Our target is an antibiotic biosynthesis monooxygenase from Xanthomonadaceae: MYGLIGSFKAAAEQREALLAILLENVSGMPGCLAYVVAEDPDDPDGIWITEVWDSADSHKASLAIPTVKDAIARAMPLIAGFGQRTETRPVGGLGLQAGA

Our starting binder is a nanobody: QVQLQESGGGLVQPGGSLRLSCAASGFSSNVLYASWVRQAPGEGREWVSSIDVDDGTTFYAKSVKGRFTIARDNVKNTLYLLMDSLKSDDTAVYYCAKLSQDKNGLKLSWGQGTQVTVSS

The two are predicted to dock like this:
């Protein structure tokens, strides 16, 4: 399994709009086992995304999906900056098999 | 440090055309997306167009589709926006932007902007 934990900041007053775009494609991503989008409770512009994929190749393939590419393009002007990016090797957990 | 420099803005009449350019002194193979974004006075930023640097796929906002063309010259590392059939609503500062990735993570870089004014 292949995991990603990342943070970034929305442009001022754009967090709600950016969250809506990030949630458009939560289904129909082959190999995605978990995709959780969260607000940062300590930063009004902060967003965290936690992802688990069956493989790094499935994650890379998702970036080629036309609806995902369109979402990335529309999200760019709403992002003020990127924070942490941490790759993980998930070994299990609750809810990881429900993505099919 | 990545430097993005837009040029080609100016004053045009409705129905006119412009070509914007974005030269990058530090364009590299780690760029994922290159984009044009505009901001009119008193408005938020509005996405205009993007190109996926890896496969060349292009995307356009509904308001500009069919009128604007995004293109990239891989030899000169230059991003273009060809704007045809310009309207007064296209008046804005146009920014070049890129999304890149290295070992330290994702990075979003912006240019200084070039003014486009469409008026009679």
């Amino acid at each position: 399994m292949y995991g990603l934990i990342g943070s970034f900041k929305a442009a001022a007053e754009q967090r709600e709009a950016l969250l809506a775009i990030l949630l458009e494609n939560v289904s129909g991503m082959p190999g995605c086992l978990a995709y959780v989008v969260a607000e940062d409770p300590d930063d009004p512009d902060g967003i965290w995304i936690t992802e688990v994929w069956d493989s790094a190749d499935s994650h890379k393939a998702s970036l080629a999906i036309p609806t995902v590419k369109d979402a990335i393009a529309r999200a760019m002007p709403l992002i003020a900056g990127f924070g942490q990016r941490t790759e993980t090797r998930p070994v299990g957990g609750l809810g990881l098999q429900a993505g099919a | 440090q990545v430097q993005l420099q837009e040029s080609g803005g100016g004053l045009v009449q409705p129905g006119g055309s412009l070509r914007l350019s974005c030269a990058a002194s530090g364009f590299s193979s780690n760029v994922l997306y290159a984009s044009w974004v505009r901001q009119a006075p008193g408005e938020g930023r509005e996405w205009v167009s993007s190109i996926d640097v890896d496969d060349g796929t292009t995307f356009y906002a509904k308001s500009v589709k069919g009128r604007f063309t995004i293109a990239r010259d891989n030899v000169k590392n230059t991003l273009y926006l060809l704007m045809d059939s310009l309207k007064s609503d296209d008046t804005a500062v146009y920014y070049c932007a890129k999304l890149s990735q290295d070992k330290n993570g994702l990075k979003l870089s912006w240019g200084q902007g070039t003014q486009v004014t469409v008026s009679s």

The site centers on a helical stretch of the target, where Lys69 offers a positive charge and Ile72, Ala73, Met76 and Pro77 form a hydrophobic surface. Nearby strands carry Leu4, Phe82 and Arg85 through Glu87. The nanobody meets this site with all three CDR loops and part of its framework. Numbering is sequential along each chain, with no antibody scheme.

Every structure and outcome here is computed, not measured. We compare each variant with the baseline, the best design so far.

## Variant 1

We begin in CDR3 with glycine 105 to phenylalanine. The glycine only grazes the target's Arg85. Predicted binding is essentially unchanged, and the baseline stays. The new ring finds no lasting partner.

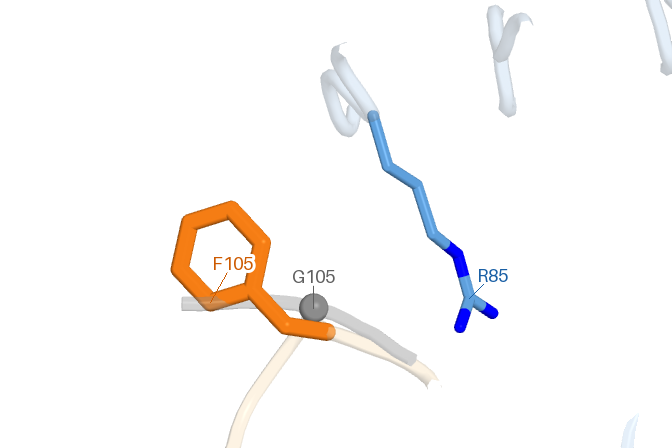
Glycine 105 to phenylalanine beside target Arg85, with the old residue gray, the new one orange and the target's residues blue. Throughout, dashed lines are the polar contacts of just the one model drawn; a bond that most other predictions lack is treated as absent in the text.

## Variant 2

Next door, asparagine 104 to proline replaces a residue with no stable target contact. Predicted binding is about level, so the mutation is dropped. Proline brushes the target's Arg85, apparently too lightly to matter.

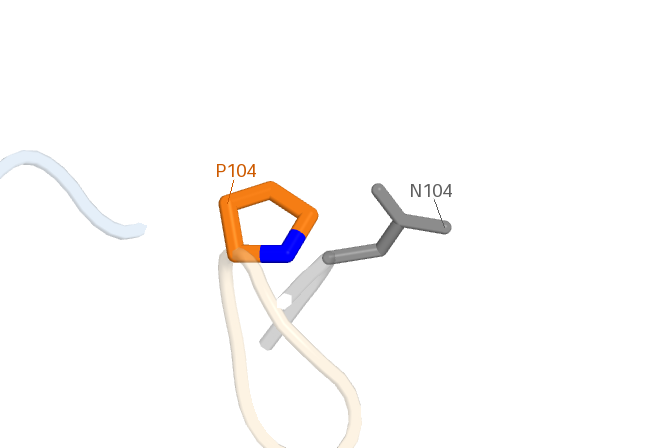
Asparagine 104 to proline, with no target residue close enough to draw.

## Variant 3

Now take serine 35 to threonine, leucine 99 to glutamine and leucine 108 to tyrosine. All three original residues lie against the target's Met76, and both CDR3 leucines also meet its Phe82. Predicted binding is reduced. No reliable pose emerges, though adding polar groups to a hydrophobic contact is a plausible cost.

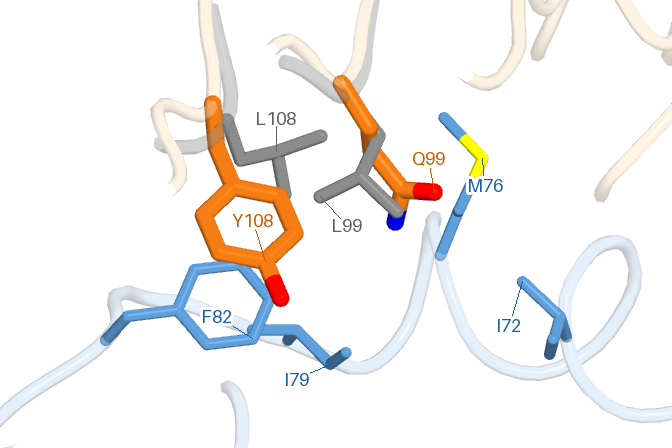
Leucine 108 to tyrosine and leucine 99 to glutamine, overlaid on the earlier pose near target Ile72, Met76, Ile79 and Phe82.

## Variant 4

This variant combines tyrosine 33 to arginine and serine 35 to aspartate in CDR1 with alanine 97 to glycine in CDR3. The tyrosine covers the target's Ile72 and Met76, the serine touches Met76, and the alanine skims it. We expect a weaker binder. Its placement is uncertain, but charges probably suit this nonpolar patch poorly.

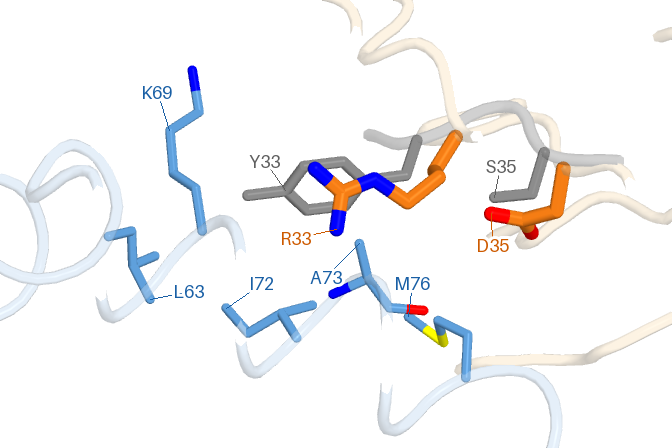
Tyrosine 33 to arginine and serine 35 to aspartate, near target Lys69, Ile72, Ala73 and Met76.

## Variant 5

Consider serine 50 to glycine, leucine 99 to tryptophan and leucine 108 to isoleucine. The CDR2 serine just reaches the target's Ala73, while the leucines share its Met76 and Phe82. The variant is inferior by the score, with no dependable pose. Both leucine replacements are hydrophobic, so shape may be the trouble, though we cannot exclude the glycine.

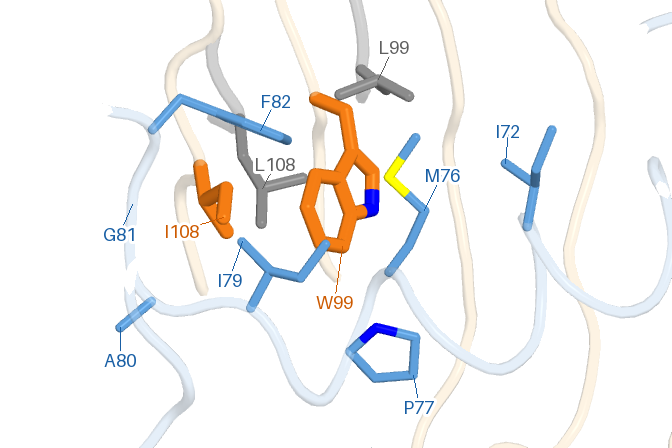
Leucine 99 to tryptophan and leucine 108 to isoleucine, near target Ile72, Met76, Ile79 and Phe82.

## Variant 6

Here we have aspartate 55 to tryptophan, leucine 99 to valine and leucine 106 to tryptophan. The aspartate forms a salt bridge with the target's Lys69, and both leucines rest on its Phe82. Again predicted binding is reduced. The new contacts are unresolved; losing the charge pair and reshaping the hydrophobic contact could both contribute.

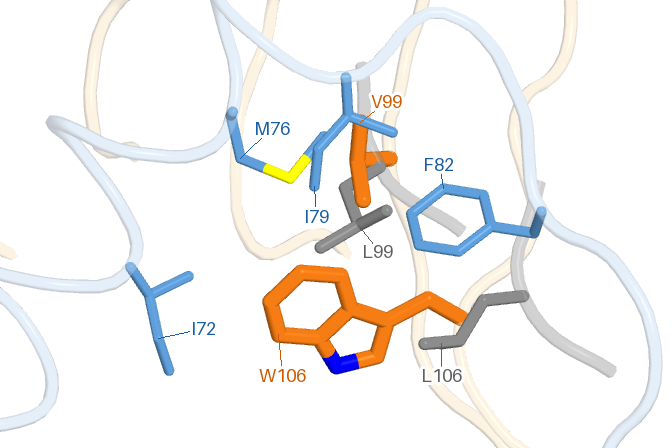
Leucine 106 to tryptophan and leucine 99 to valine, near target Ile72, Met76, Ile79 and Phe82.

## Variant 7

In CDR2, threonine 57 to aspartate changes a residue in faint contact with the target's Lys69. Predicted binding is improved, and this becomes the baseline. Asp57 joins the binder's Asp52 and Asp55 in forming salt bridges to that lysine. The mutation stands alone, and the added charge pairing is the likely reason.

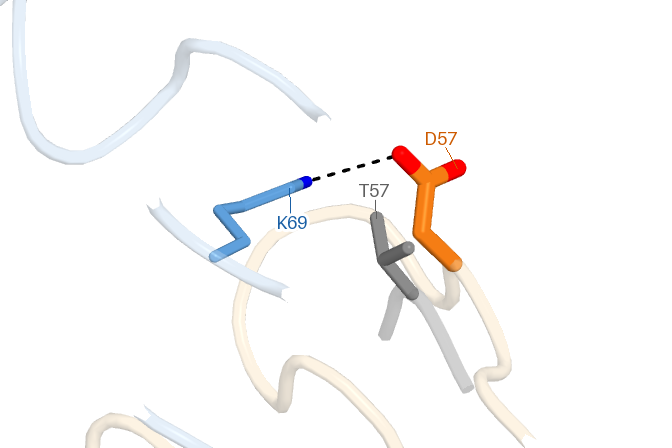
Threonine 57 to aspartate beside target Lys69.

## Variant 8

Next come aspartate 55 to glycine, phenylalanine 59 to tyrosine and glycine 105 to aspartate. Asp55 pairs with the target's Lys69, Phe59 lies along its Lys69 and Asp70, and Gly105 has no regular partner. This is expected to be a weaker binder. Without a trustworthy pose, the missing salt bridge is only a suspect.

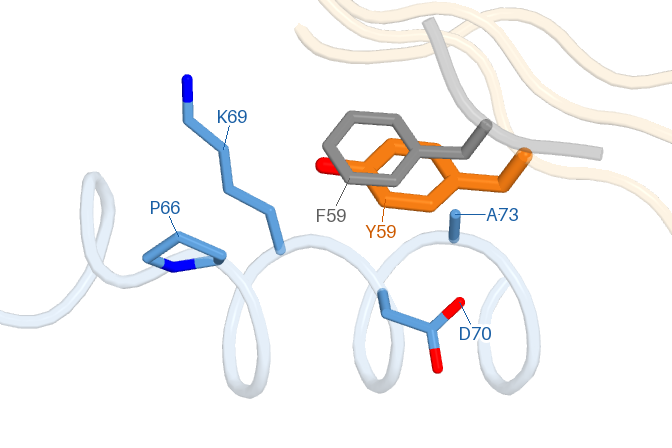
Phenylalanine 59 to tyrosine, near target Pro66, Lys69, Asp70 and Ala73.

## Variant 9

Now tyrosine 33 to leucine accompanies asparagine 104 to proline and glycine 105 to phenylalanine. In the baseline, the tyrosine touches the target's Ile72, and the other two hold no contact. Predicted binding is greatly improved, and all three carry forward.

Leu33 fits against the target's Ile72, Ala73 and Met76. Pro104 meets the target's Glu87, and Phe105 lies across its Arg85 and Thr86. Neither CDR3 mutation helped alone on the starting design. Leucine may supply the gain by matching the nonpolar helix, or the mutations may cooperate, with proline stiffening the loop and positioning the ring.

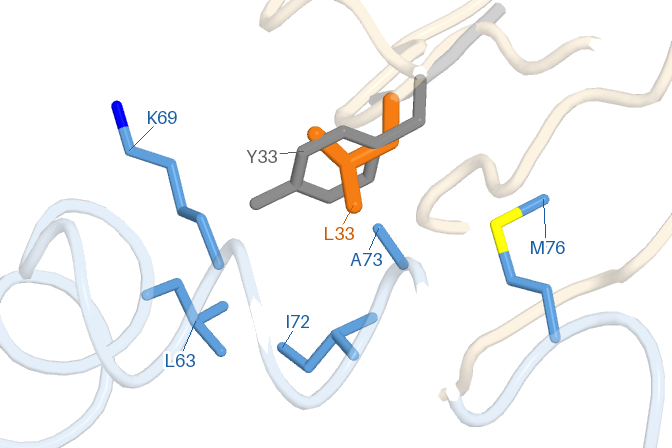
Tyrosine 33 to leucine, near target Leu63, Lys69, Ile72, Ala73 and Met76.

## Variant 10

Within CDR3, we have leucine 99 to methionine, glutamine 101 to leucine and lysine 107 to serine. Leu99 contacts the target's Met76 and Phe82, Gln101 has no firm contact, and Lys107 grazes Phe82. The variant is superior by the score and becomes the baseline.

Met99 settles on the target's Ile72 and Met76, and Leu101 reaches its Leu63. Ser107 still only grazes, while Leu33 loses Met76. Broader hydrophobic coverage probably helps, although no mutation is isolated.

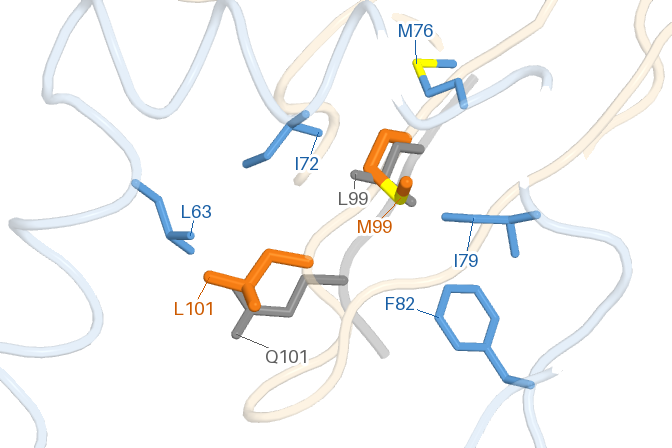
Leucine 99 to methionine and glutamine 101 to leucine, near target Leu63, Ile72, Met76 and Phe82.

## Variant 11

Serine 29 to phenylalanine, valine 31 to threonine and aspartate 102 to glutamate alter loop residues without persistent target contacts. Predicted binding hardly moves, and we keep the baseline. The replacements do not engage the target either.

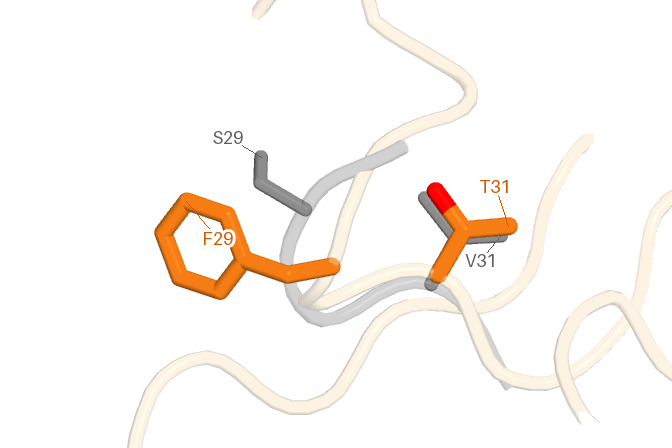
Serine 29 to phenylalanine and valine 31 to threonine, with no target residue in drawing range.

## Variant 12

Take serine 35 to phenylalanine, methionine 99 to phenylalanine and phenylalanine 105 to glutamate. On the target, the serine touches Met76, the methionine Ile72 and Met76, and the phenylalanine Arg85 and Thr86. Predicted binding is sharply reduced.

Both new rings keep their predecessors' partners, but Glu105 scarcely reaches Arg85. Other contacts rearrange: Leu33 leaves the target's Ala73, Pro104 leaves its Leu4, and a backbone hydrogen bond to Arg85 passes from Leu106 to Pro104. Crowding around Met76, lost strand packing or both could be responsible.

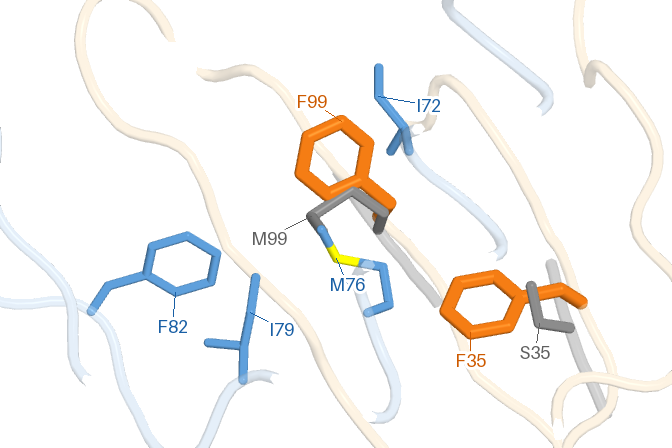
Methionine 99 to phenylalanine and serine 35 to phenylalanine, near target Ile72, Met76, Ile79 and Phe82.

## Variant 13

Methionine 99 to phenylalanine returns, with aspartate 52 to glycine and phenylalanine 105 to valine. Asp52 pairs with the target's Lys69, while Met99 and Phe105 cover helix and strand as before. Predicted binding is roughly unchanged, so the baseline stands.

Gly52 and Val105 lose hold of the target, but Phe99 and Leu106 pick up its Phe82, perhaps compensating. Phenylalanine at 99 can thus be tolerated, which points toward Phe35, Glu105 or the combination in the previous variant.

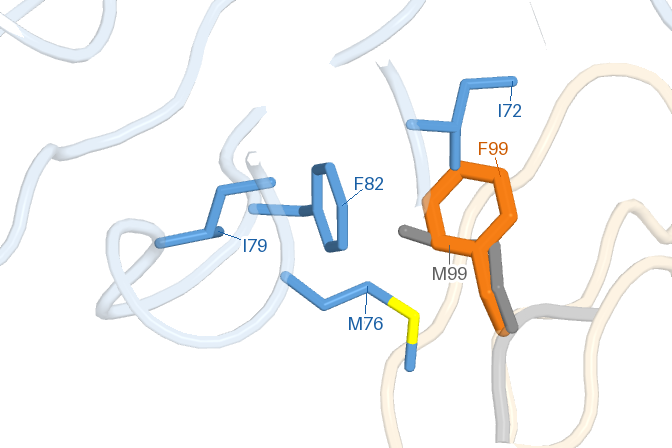
Methionine 99 to phenylalanine, near target Ile72, Met76, Ile79 and Phe82.

## Variant 14

Now consider leucine 33 to tyrosine, methionine 99 to leucine and proline 104 to glycine. Leu33 contacts the target's Lys69, Ile72 and Ala73, Met99 its Ile72 and Met76, and Pro104 its Leu4 and Glu87. We expect a much weaker binder.

Tyr33 gains a hydrogen bond to the backbone of target Leu63, but Leu99 and Gly104 make only glancing contacts, and Leu108 loses the target's Ile79. Looser packing and a more flexible CDR3 may outweigh that bond.

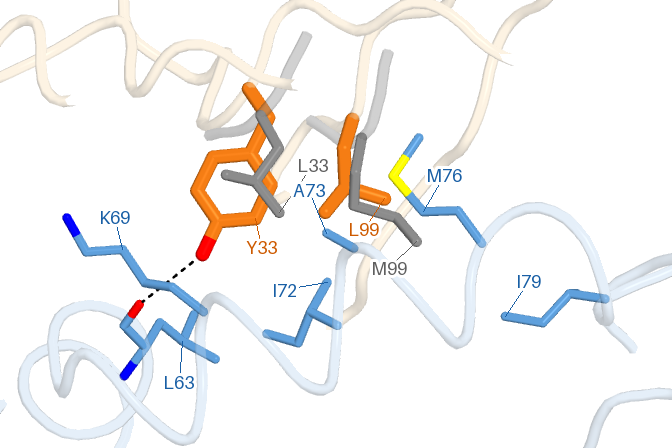
Leucine 33 to tyrosine and methionine 99 to leucine, near target Leu63, Lys69, Ile72, Ala73 and Met76.

## Variant 15

Leucine 33 to proline changes just the residue lying on the target's Lys69, Ile72 and Ala73. By the score, it is far inferior. No convincing pose remains. Proline has less reach and lacks a backbone amide hydrogen, so it may both remove packing and distort CDR1.

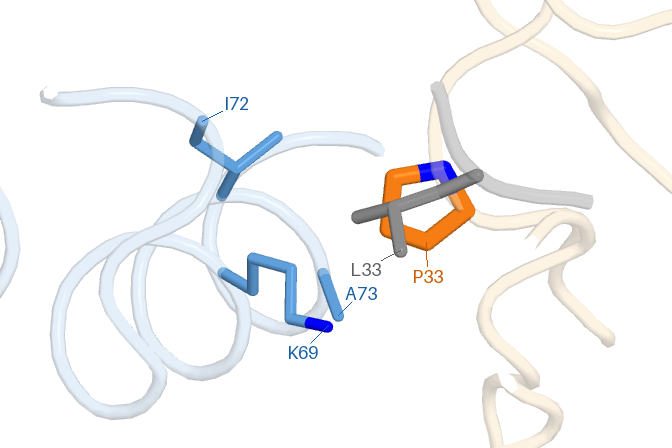
Leucine 33 to proline, near target Lys69, Ile72 and Ala73.

## Variant 16

Serine 29 to phenylalanine now appears alone, at a CDR1 position without a stable target partner. Predicted binding is effectively unchanged, and the serine stays. The ring also finds nothing to hold.

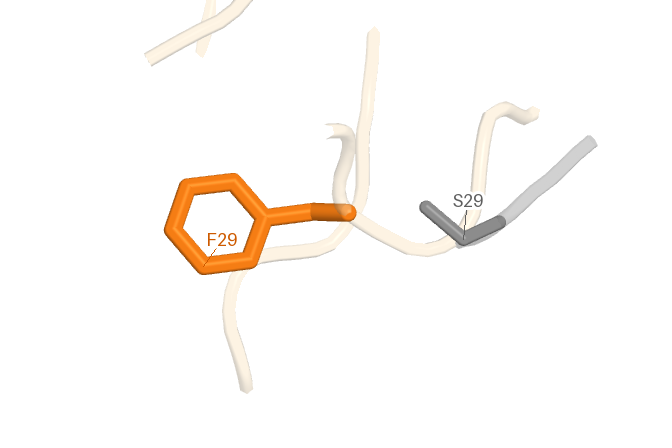
Serine 29 to phenylalanine, with the old binder overlaid on the new pose and no target residue near enough to draw.

## What the predictions favor

The best design overall comes from variant 10: QVQLQESGGGLVQPGGSLRLSCAASGFSSNVLLASWVRQAPGEGREWVSSIDVDDGDTFYAKSVKGRFTIARDNVKNTLYLLMDSLKSDDTAVYYCAKMSLDKPFLSLSWGQGTQVTVSS

It carries Leu33, Asp57, Met99, Leu101, Pro104, Phe105 and Ser107. Its interface is confidently modelled, and it is expected to be a much stronger binder than the start.

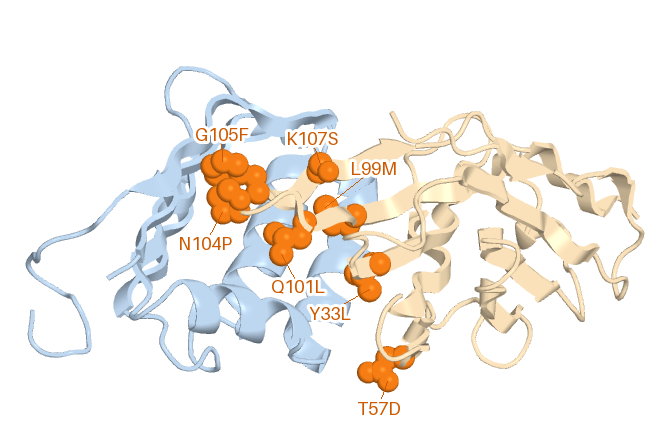
The whole final complex, with the target pale blue, the binder pale orange and side chains that differ from the start as orange spheres.

The predictions favor hydrophobic coverage of the target's helical surface: leucine at binder position 33, methionine or possibly phenylalanine at 99, and leucines at 101 and 108. Framework residues Val37, Trp47 and Trp110, never varied here, surround the target's Pro77. Aspartates at 52, 55 and 57 complement its Lys69, with the clearest evidence for 57. Against the strands, Pro104 and Phe105 are favored in company with Leu33, though neither helps alone.

The predictions argue against proline at 33 and show no gain from bulk at 29. More tentatively, since these mutations come in groups, they favor keeping 35 small and neutral, retaining Asp55, avoiding glycine at 104, and keeping charges away from the target's Ile72 and Met76.